# Substitutions at a nanobody interface with a bacterial four-helix bundle

The helical face of this target, a bacterial four-helix bundle protein, posed a mixed chemical problem. Isoleucines and leucines lay beside basic and polar side chains, so a binder had to cover nonpolar surface while accommodating groups that are costly to remove from water.

Target sequence: MIFPSDERYALSDQLKRSANAIIANIAESHGRYAYKDKVRVLYIARGEIVETRSHLAVAYGRDYIKQSTFTDLNRRYTMLTQSLNLYIKNLQSK

Starting nanobody (VHH) sequence: QVQLQESGGGLVQAGDSLRLSCTTSGSTFSSLNAGWFRQAPGEEREFGASIGILGETNYADSVKGRFTISRDNAKNTVYLQMNSLKAEDTAVYYCAAIFESDSGRNPLLFYWGQGTQVTVSS

Predicted complex (target, then binder):
Amino acid sequence: MIFPSDERYALSDQLKRSANAIIANIAESHGRYAYKDKVRVLYIARGEIVETRSHLAVAYGRDYIKQSTFTDLNRRYTMLTQSLNLYIKNLQSK
Amino acid sequence: QVQLQESGGGLVQAGDSLRLSCTTSGSTFSSLNAGWFRQAPGEEREFGASIGILGETNYADSVKGRFTISRDNAKNTVYLQMNSLKAEDTAVYYCAAIFESDSGRNPLLFYWGQGTQVTVSS
Repeated sequence: MIFPSDERYALSDQLKRSANAIIANIAESHGRYAYKDKVRVLYIARGEIVETRSHLAVAYGRDYIKQSTFTDLNRRYTMLTQSLNLYIKNLQSK
Repeated sequence: QVQLQESGGGLVQAGDSLRLSCTTSGSTFSSLNAGWFRQAPGEEREFGASIGILGETNYADSVKGRFTISRDNAKNTVYLQMNSLKAEDTAVYYCAAIFESDSGRNPLLFYWGQGTQVTVSS
């Protein structure tokens, strides 16, 4: 259990929404024909990654998650951001 | 190379239950985020359910309370349990997943499965 209290529950809901919006926006970009439209939606996904990392940082600062968990997730989201930026760059070169 | 394989689709009666599976191959790391999407004839592919790194789930309003997404990382499998199926649930169901890059030097590792048909007769 990561988020047991009322305030922890609100943070968990925010984290849930932002984290799951990442895959929703990436998936939507695949349905867009124009490369500019794809990139616009991918920027939204990138924003959701930033928001998710902010919620994780708050959860860590409030001792809702362990340092090892935070370090691992922070690294994994850094790698995702780098891969997403490369994908966007590839689309923009078309 | 990562591949996603859906299974478990078919023809069922309204009110029945069905469990879809999505298994990954070609990679040893677990997905960062996975989800199920669906596409009815003549419609755009729409979000159904998702599960994140911490096991947090999200559902579209149309399936909330009836569908449950879950994940077994040991089997590299994501499940969609669909209960109380309705005719409007008839669609091709697609699994999707985001996988982390080991170095961040590769383009985004996002994959769709090939889809599995679910048909609910009334």

All structures and binding outcomes described here came from computation, not from experiment. Residues were numbered sequentially along each chain rather than by an antibody scheme.

In the starting model, binder I98, L108 and F110 of CDR3 covered a nonpolar patch around target I26. Binder S30, L32 and E100 met target R76, while CDR2 reached target K16, N20 and L73. Each variant was built on and compared with the baseline, the best design up to that point.

## E100R

E100R, in CDR3, was predicted to diminish binding greatly. The glutamate had formed a salt bridge with target R76, and the variant could not be placed reliably on the target. Repulsion between the arginines was a plausible cause, and the starting design remained the baseline.

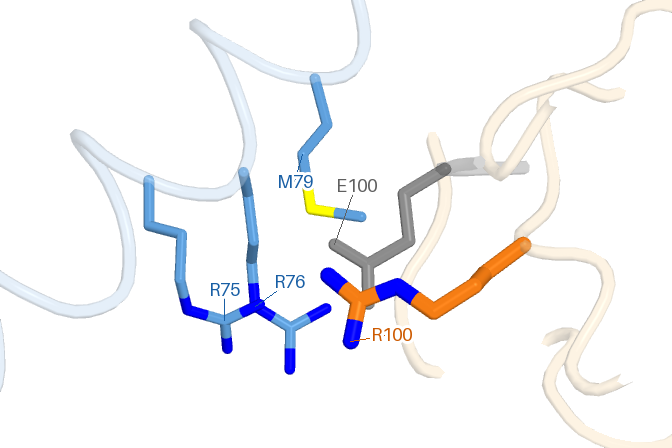
E100R is shown with the old side chain in gray, the new one in orange, and target R75, R76 and M79 in blue. Only one of the repeated predictions is pictured each time, with dashes for its possible hydrogen bonds; only those that persist from model to model count as bonds in the text.

## S50E+G52S

The CDR2 pair S50E+G52S scored far below the baseline and was discarded. Binder S50 had hydrogen-bonded to target N20, whereas G52 had no consistent partner. No dependable complex emerged. Either larger side chain may have crowded the interface.

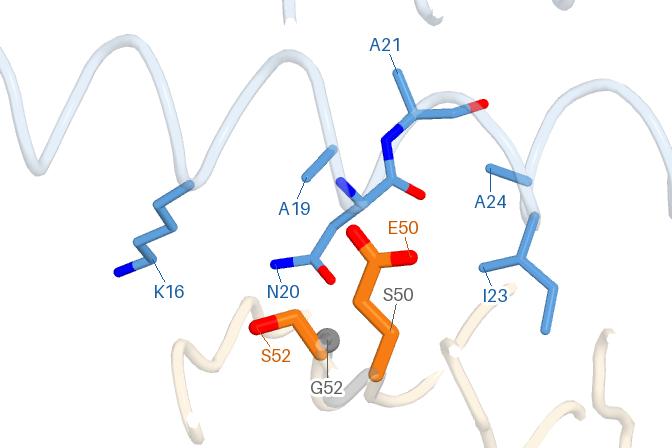
S50E+G52S is overlaid on the earlier design's pose, with target A19, N20 and I23.

## S30Y

S30Y, in CDR1, left predicted binding essentially unchanged and was not kept. The hydrogen bond to target R76 involved the backbone and survived. Binder N33 gained a hydrogen bond to the backbone of target A19, while CDR3 lost its bonds to target S83 and its contact with L84.

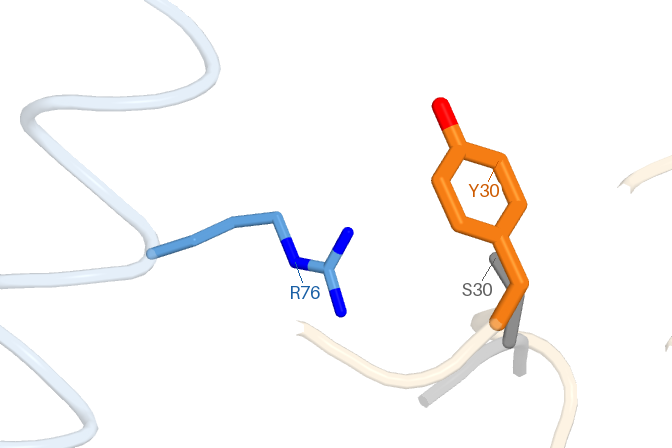
S30Y is shown with target R76.

## S30D

The predicted effect of S30D was positive, and this variant became the baseline. Its contacts changed just as they had with tyrosine, so they did not explain the gain. A longer-range attraction between the carboxylate and target R76 may have made the difference.

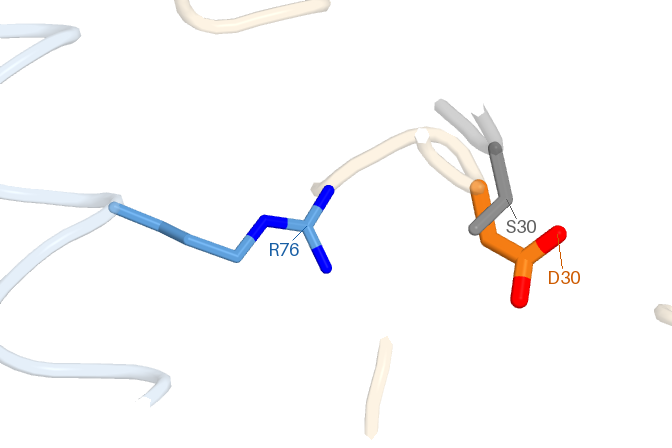
S30D is shown beside target R76.

## F29L+P107G

F29L+P107G was predicted to destabilize the complex severely and was set aside. In CDR1, F29 had only grazed target R75 and R76, while P107 in CDR3 had rested against target Y87. The variant's binding geometry was uncertain. Glycine may have loosened CDR3, or leucine may have disturbed the support of CDR1.

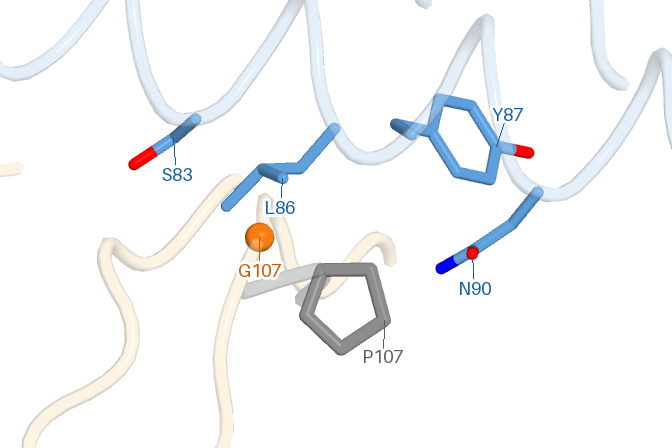
P107G is shown with target S83, L86 and Y87.

## D30S+S31P+N33R+E100H

D30S+S31P+N33R+E100H was predicted to bind better and was carried forward. In CDR1, S30 kept the backbone hydrogen bond to target R76, and P31 lost serine's glancing contact with it. Binder R33 gave up asparagine's hydrogen bond but lay across target A19, N20 and I23.

In CDR3, H100 stayed against target R76, M79 and L80 without the salt bridge, and binder N106 regained its backbone bond to target S83. The arginine's broader coverage may have helped, although no single substitution could be credited.

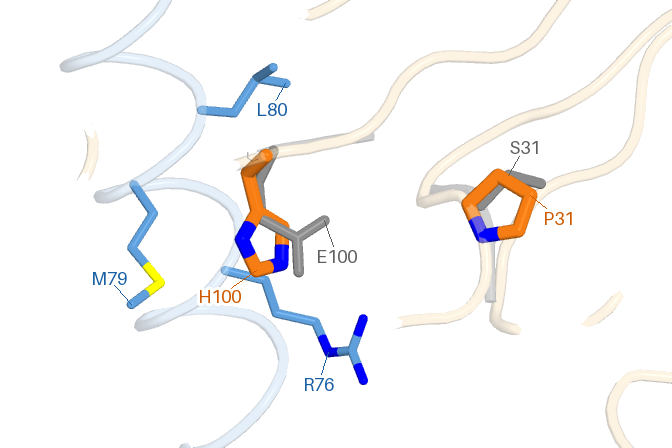
E100H and S31P are shown with target R76, M79 and L80.

## I53Q+I98L

I53Q+I98L was predicted to boost binding and became the next baseline. In CDR2, Q53 preserved the contact with target L73 and added a hydrogen bond to R76. In CDR3, L98 still met target I22 and I23 but drew away from I26 and L80. Glutamine's ability to pack while accepting a hydrogen bond offered a possible explanation, though its effect was not isolated.

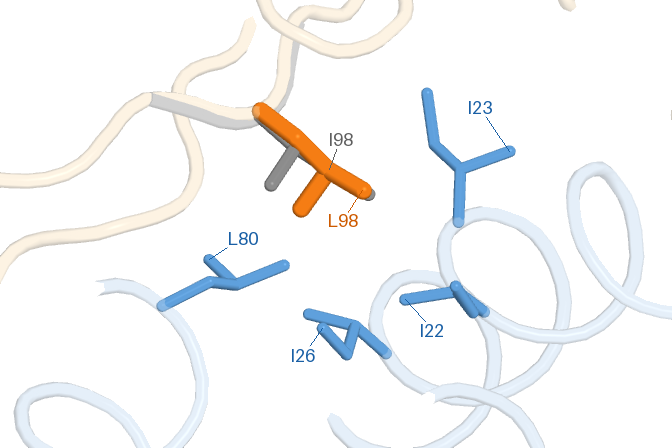
I98L is shown among target I22, I23, I26 and L80.

## L32D+Q53L+N58D+L109S

L32D+Q53L+N58D+L109S, spanning all three CDRs, was predicted to bind far worse and was dropped. Binder L32 had covered target R76, Y77 and L80, and binder L109 had covered target L80, L84 and Y87. Binder Q53 and N58 had hydrogen-bonded to target R76 and K16, respectively. No reliable model resulted, perhaps because nonpolar packing and polar pairing were disrupted together.

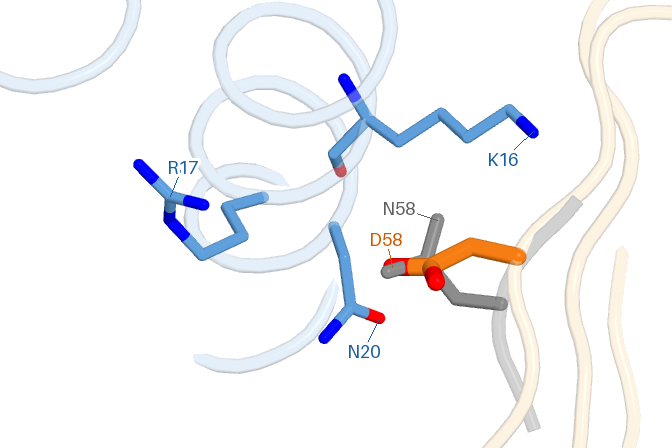
N58D is shown with target K16, R17 and N20.

## H100D

H100D scored about level with the baseline, which was retained. Aspartate replaced histidine's hydrogen bond to target R76 with a salt bridge and still touched M79 and L80. Binder Q53, however, lost its bond to the same arginine, which may have offset any gain.

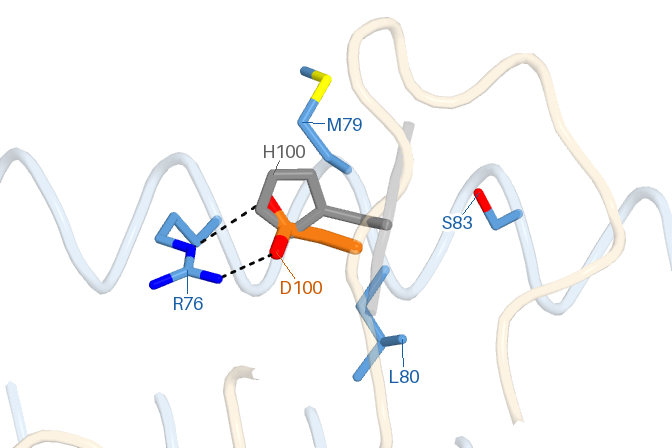
H100D is shown with target R76, M79 and L80.

## S50D+N58T+R105T+F110Y

For S50D+N58T+R105T+F110Y, the predicted effect was strongly negative, and the baseline stood. In CDR2, S50 and N58 had engaged target N20 and K16. In CDR3, R105 had merely brushed target L86, whereas binder F110 had covered target I23, I26, A27 and H30. The variant had no trustworthy placement. Burying a new carboxylate or hydroxyl could have been costly, but the cause remained unresolved.

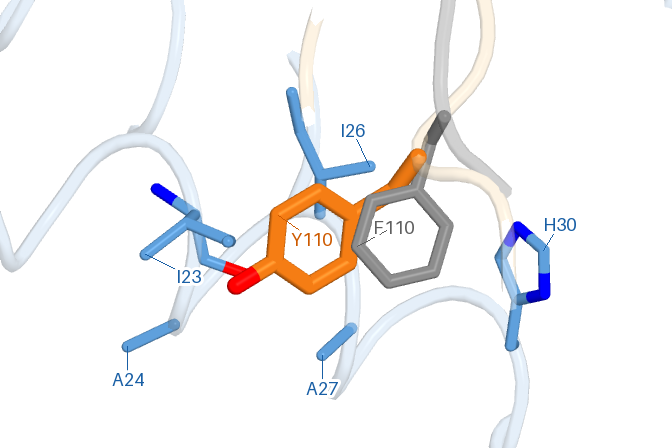
F110Y is overlaid on the earlier design's pose, with target I23, I26, A27 and H30.

## H100Y

H100Y was predicted to diminish binding and was not adopted. Tyrosine still hydrogen-bonded to target R76, but both it and binder L109 lost contact with target L80, and binder S30 lost its backbone bond. The larger ring may have displaced its neighbors, at a cost that new CDR3 contacts with target I26 and Y87 did not repay.

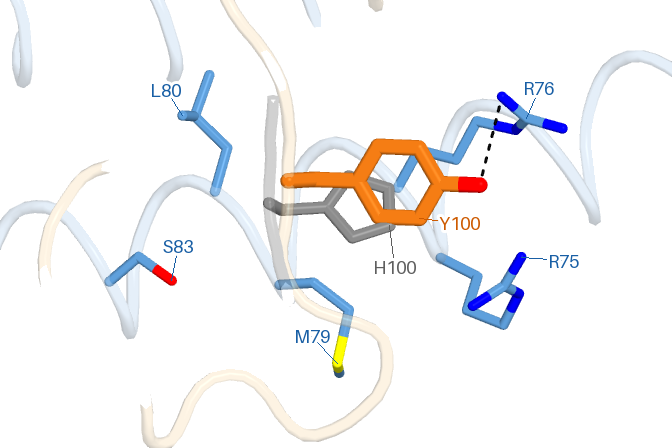
H100Y is shown with target R76, M79 and L80.

## P107I

The P107I variant scored below the baseline and was discarded. Isoleucine kept the contact with target Y87 but exchanged L86 for N90, and binder N106 lost its backbone bond to target S83. Proline's ring may have held this stretch of CDR3 in a suitable shape.

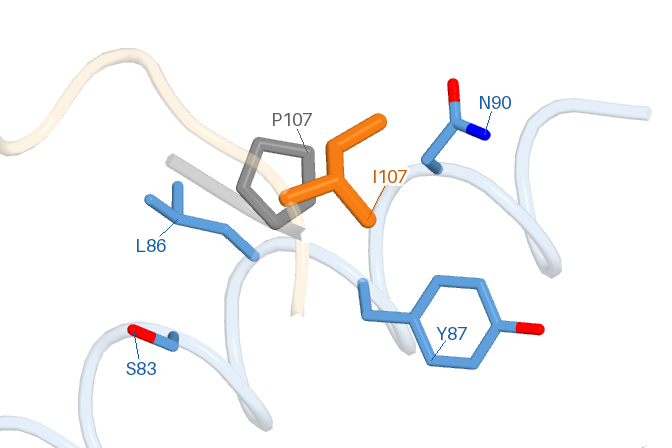
P107I is shown with target S83, L86, Y87 and N90.

## H100E

The predicted effect of H100E was neutral, so histidine stayed. Like aspartate, glutamate formed a salt bridge with target R76 while binder Q53 lost its hydrogen bond there. Elsewhere, CDR3 gained contacts with target I26 and Y87 but gave up others with S83 and L84. These exchanges apparently balanced out.

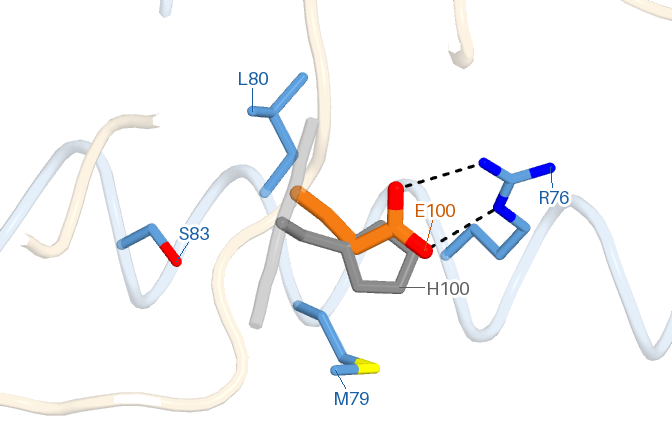
H100E is shown with target R76, M79, L80 and S83.

## E56L

E56L, in CDR2, was predicted to destabilize the complex greatly and was rejected. The glutamate had lain against target K16, and with leucine no convincing arrangement was found. Although no salt bridge had been modelled, the result suggested that an acidic or polar group mattered beside this lysine.

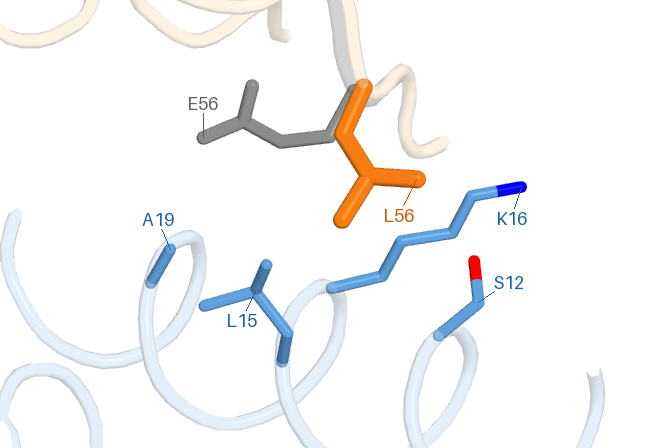
E56L is overlaid on the earlier design's pose, with target L15, K16 and A19.

## S30D in the later background

Introduced again, S30D was predicted to stabilize the complex and entered the baseline. Aspartate kept the backbone bond to target R76 and now added a salt bridge, supporting the earlier electrostatic interpretation. Binder D102 also paired with target R75. CDR3 packing shifted toward target I26, while binder L98 left target I22 and binder L109 left target L80 and L84.

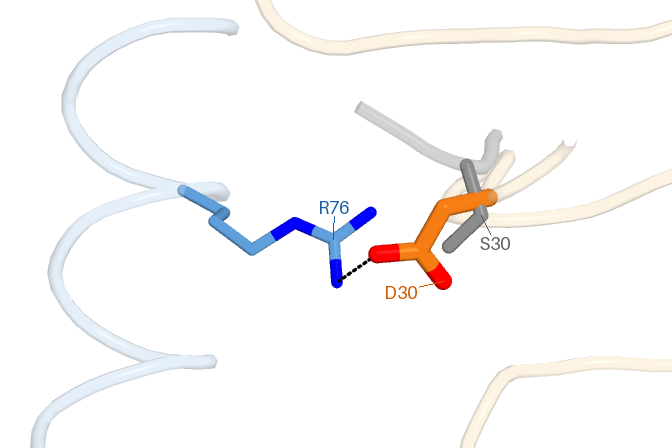
S30D is shown with target R76.

## L98V+N106T

The CDR3 pair L98V+N106T was predicted to bind worse and was not retained. Valine touched target L80 but no longer reached I23 or I26. Threonine kept the backbone bond to target S83 but lost the packing against Q82 and S83. Binder L108 gained a backbone bond to target S83, while CDR2 loosened around target K16. Reduced coverage by either side chain could have accounted for the decline.

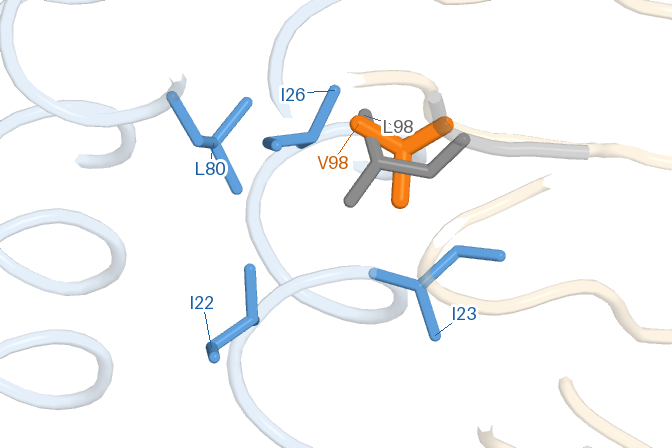
L98V is shown with target I22, I23, I26 and L80.

## R33N+Q53I

R33N+Q53I, which restored two starting residues, scored below the baseline and was dropped. Asparagine hydrogen-bonded to the backbone of target A19 but did not reach N20, and isoleucine touched target L73 but could not bond to R76. The salt bridge of binder D30 and the hydrogen bond of binder N58 also vanished, although binder E56 found new contacts. The result supported R33 and Q53 as a pair without separating their contributions.

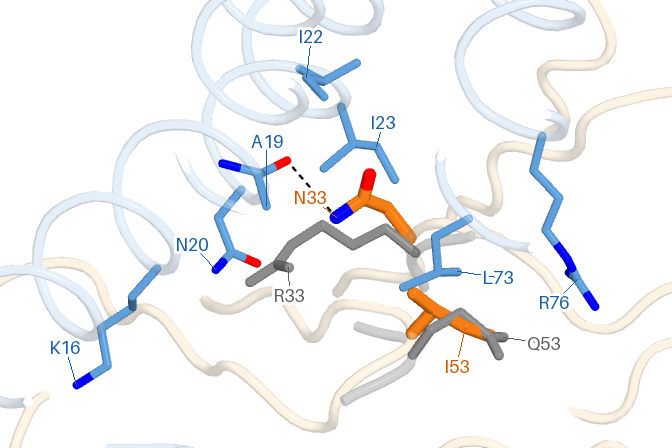
R33N+Q53I is shown with target A19, N20, I23, L73 and R76.

## G35N+S50G+S101G+N106D

G35N+S50G+S101G+N106D was predicted to diminish binding sharply, and the baseline was kept. In CDR1, G35 had only skimmed target I23, while S50 in CDR2 had hydrogen-bonded to target N20. In CDR3, S101 had made light contact with target M79 and S83, and binder N106 had lain against target Q82 and S83, with a backbone bond to the latter. How the variant sat on the target could not be established. Removing the hydroxyl at binder position 50, crowding position 35 or loosening CDR3 might each have contributed, but these effects were not separable.

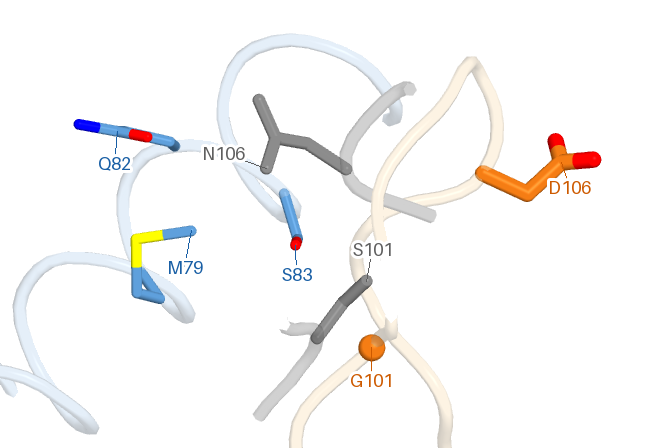
N106D and S101G are overlaid on the earlier design's pose, with target M79, Q82 and S83.

## The final design and the preferences of the site

The best design carried S30D+S31P+N33R+I53Q+I98L+E100H. It was predicted to bind far better than the starting nanobody, and its interface was modelled with confidence.

Final sequence: QVQLQESGGGLVQAGDSLRLSCTTSGSTFDPLRAGWFRQAPGEEREFGASIGQLGETNYADSVKGRFTISRDNAKNTVYLQMNSLKAEDTAVYYCAALFHSDSGRNPLLFYWGQGTQVTVSS

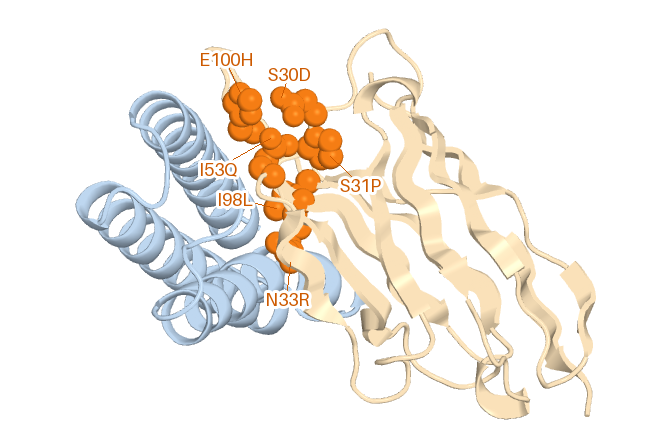
The final complex is shown with the target in pale blue, the binder in pale orange, and side chains that differ from the start as orange spheres.

The predictions favored surrounding target R76 with acidic and hydrogen-bonding partners. Aspartate at binder position 30 had the clearest support, having helped on its own in two backgrounds. It was joined by glutamine at 53 and histidine at 100, where aspartate or glutamate had served about equally well. Binder D102 complemented the adjacent target R75.

Over the nonpolar surface formed by target I23, I26, A27, L80, L84 and Y87, the favored design placed leucines at binder positions 32, 98 and 108 and aromatic rings at 37, 110 and 112. Near target K16 and N20, it used polar residues, namely binder R33, S50, E56 and N58. Binder N106 and P107 held the CDR3 backbone against target S83.

The predictions disfavored arginine or tyrosine at binder position 100, leucine at 56 and isoleucine at 107. Acidic residues at 32 or 50, valine at 98 and glycine at 50 or 107 also appeared in poorer variants, but only alongside other substitutions, so the case against each was less direct.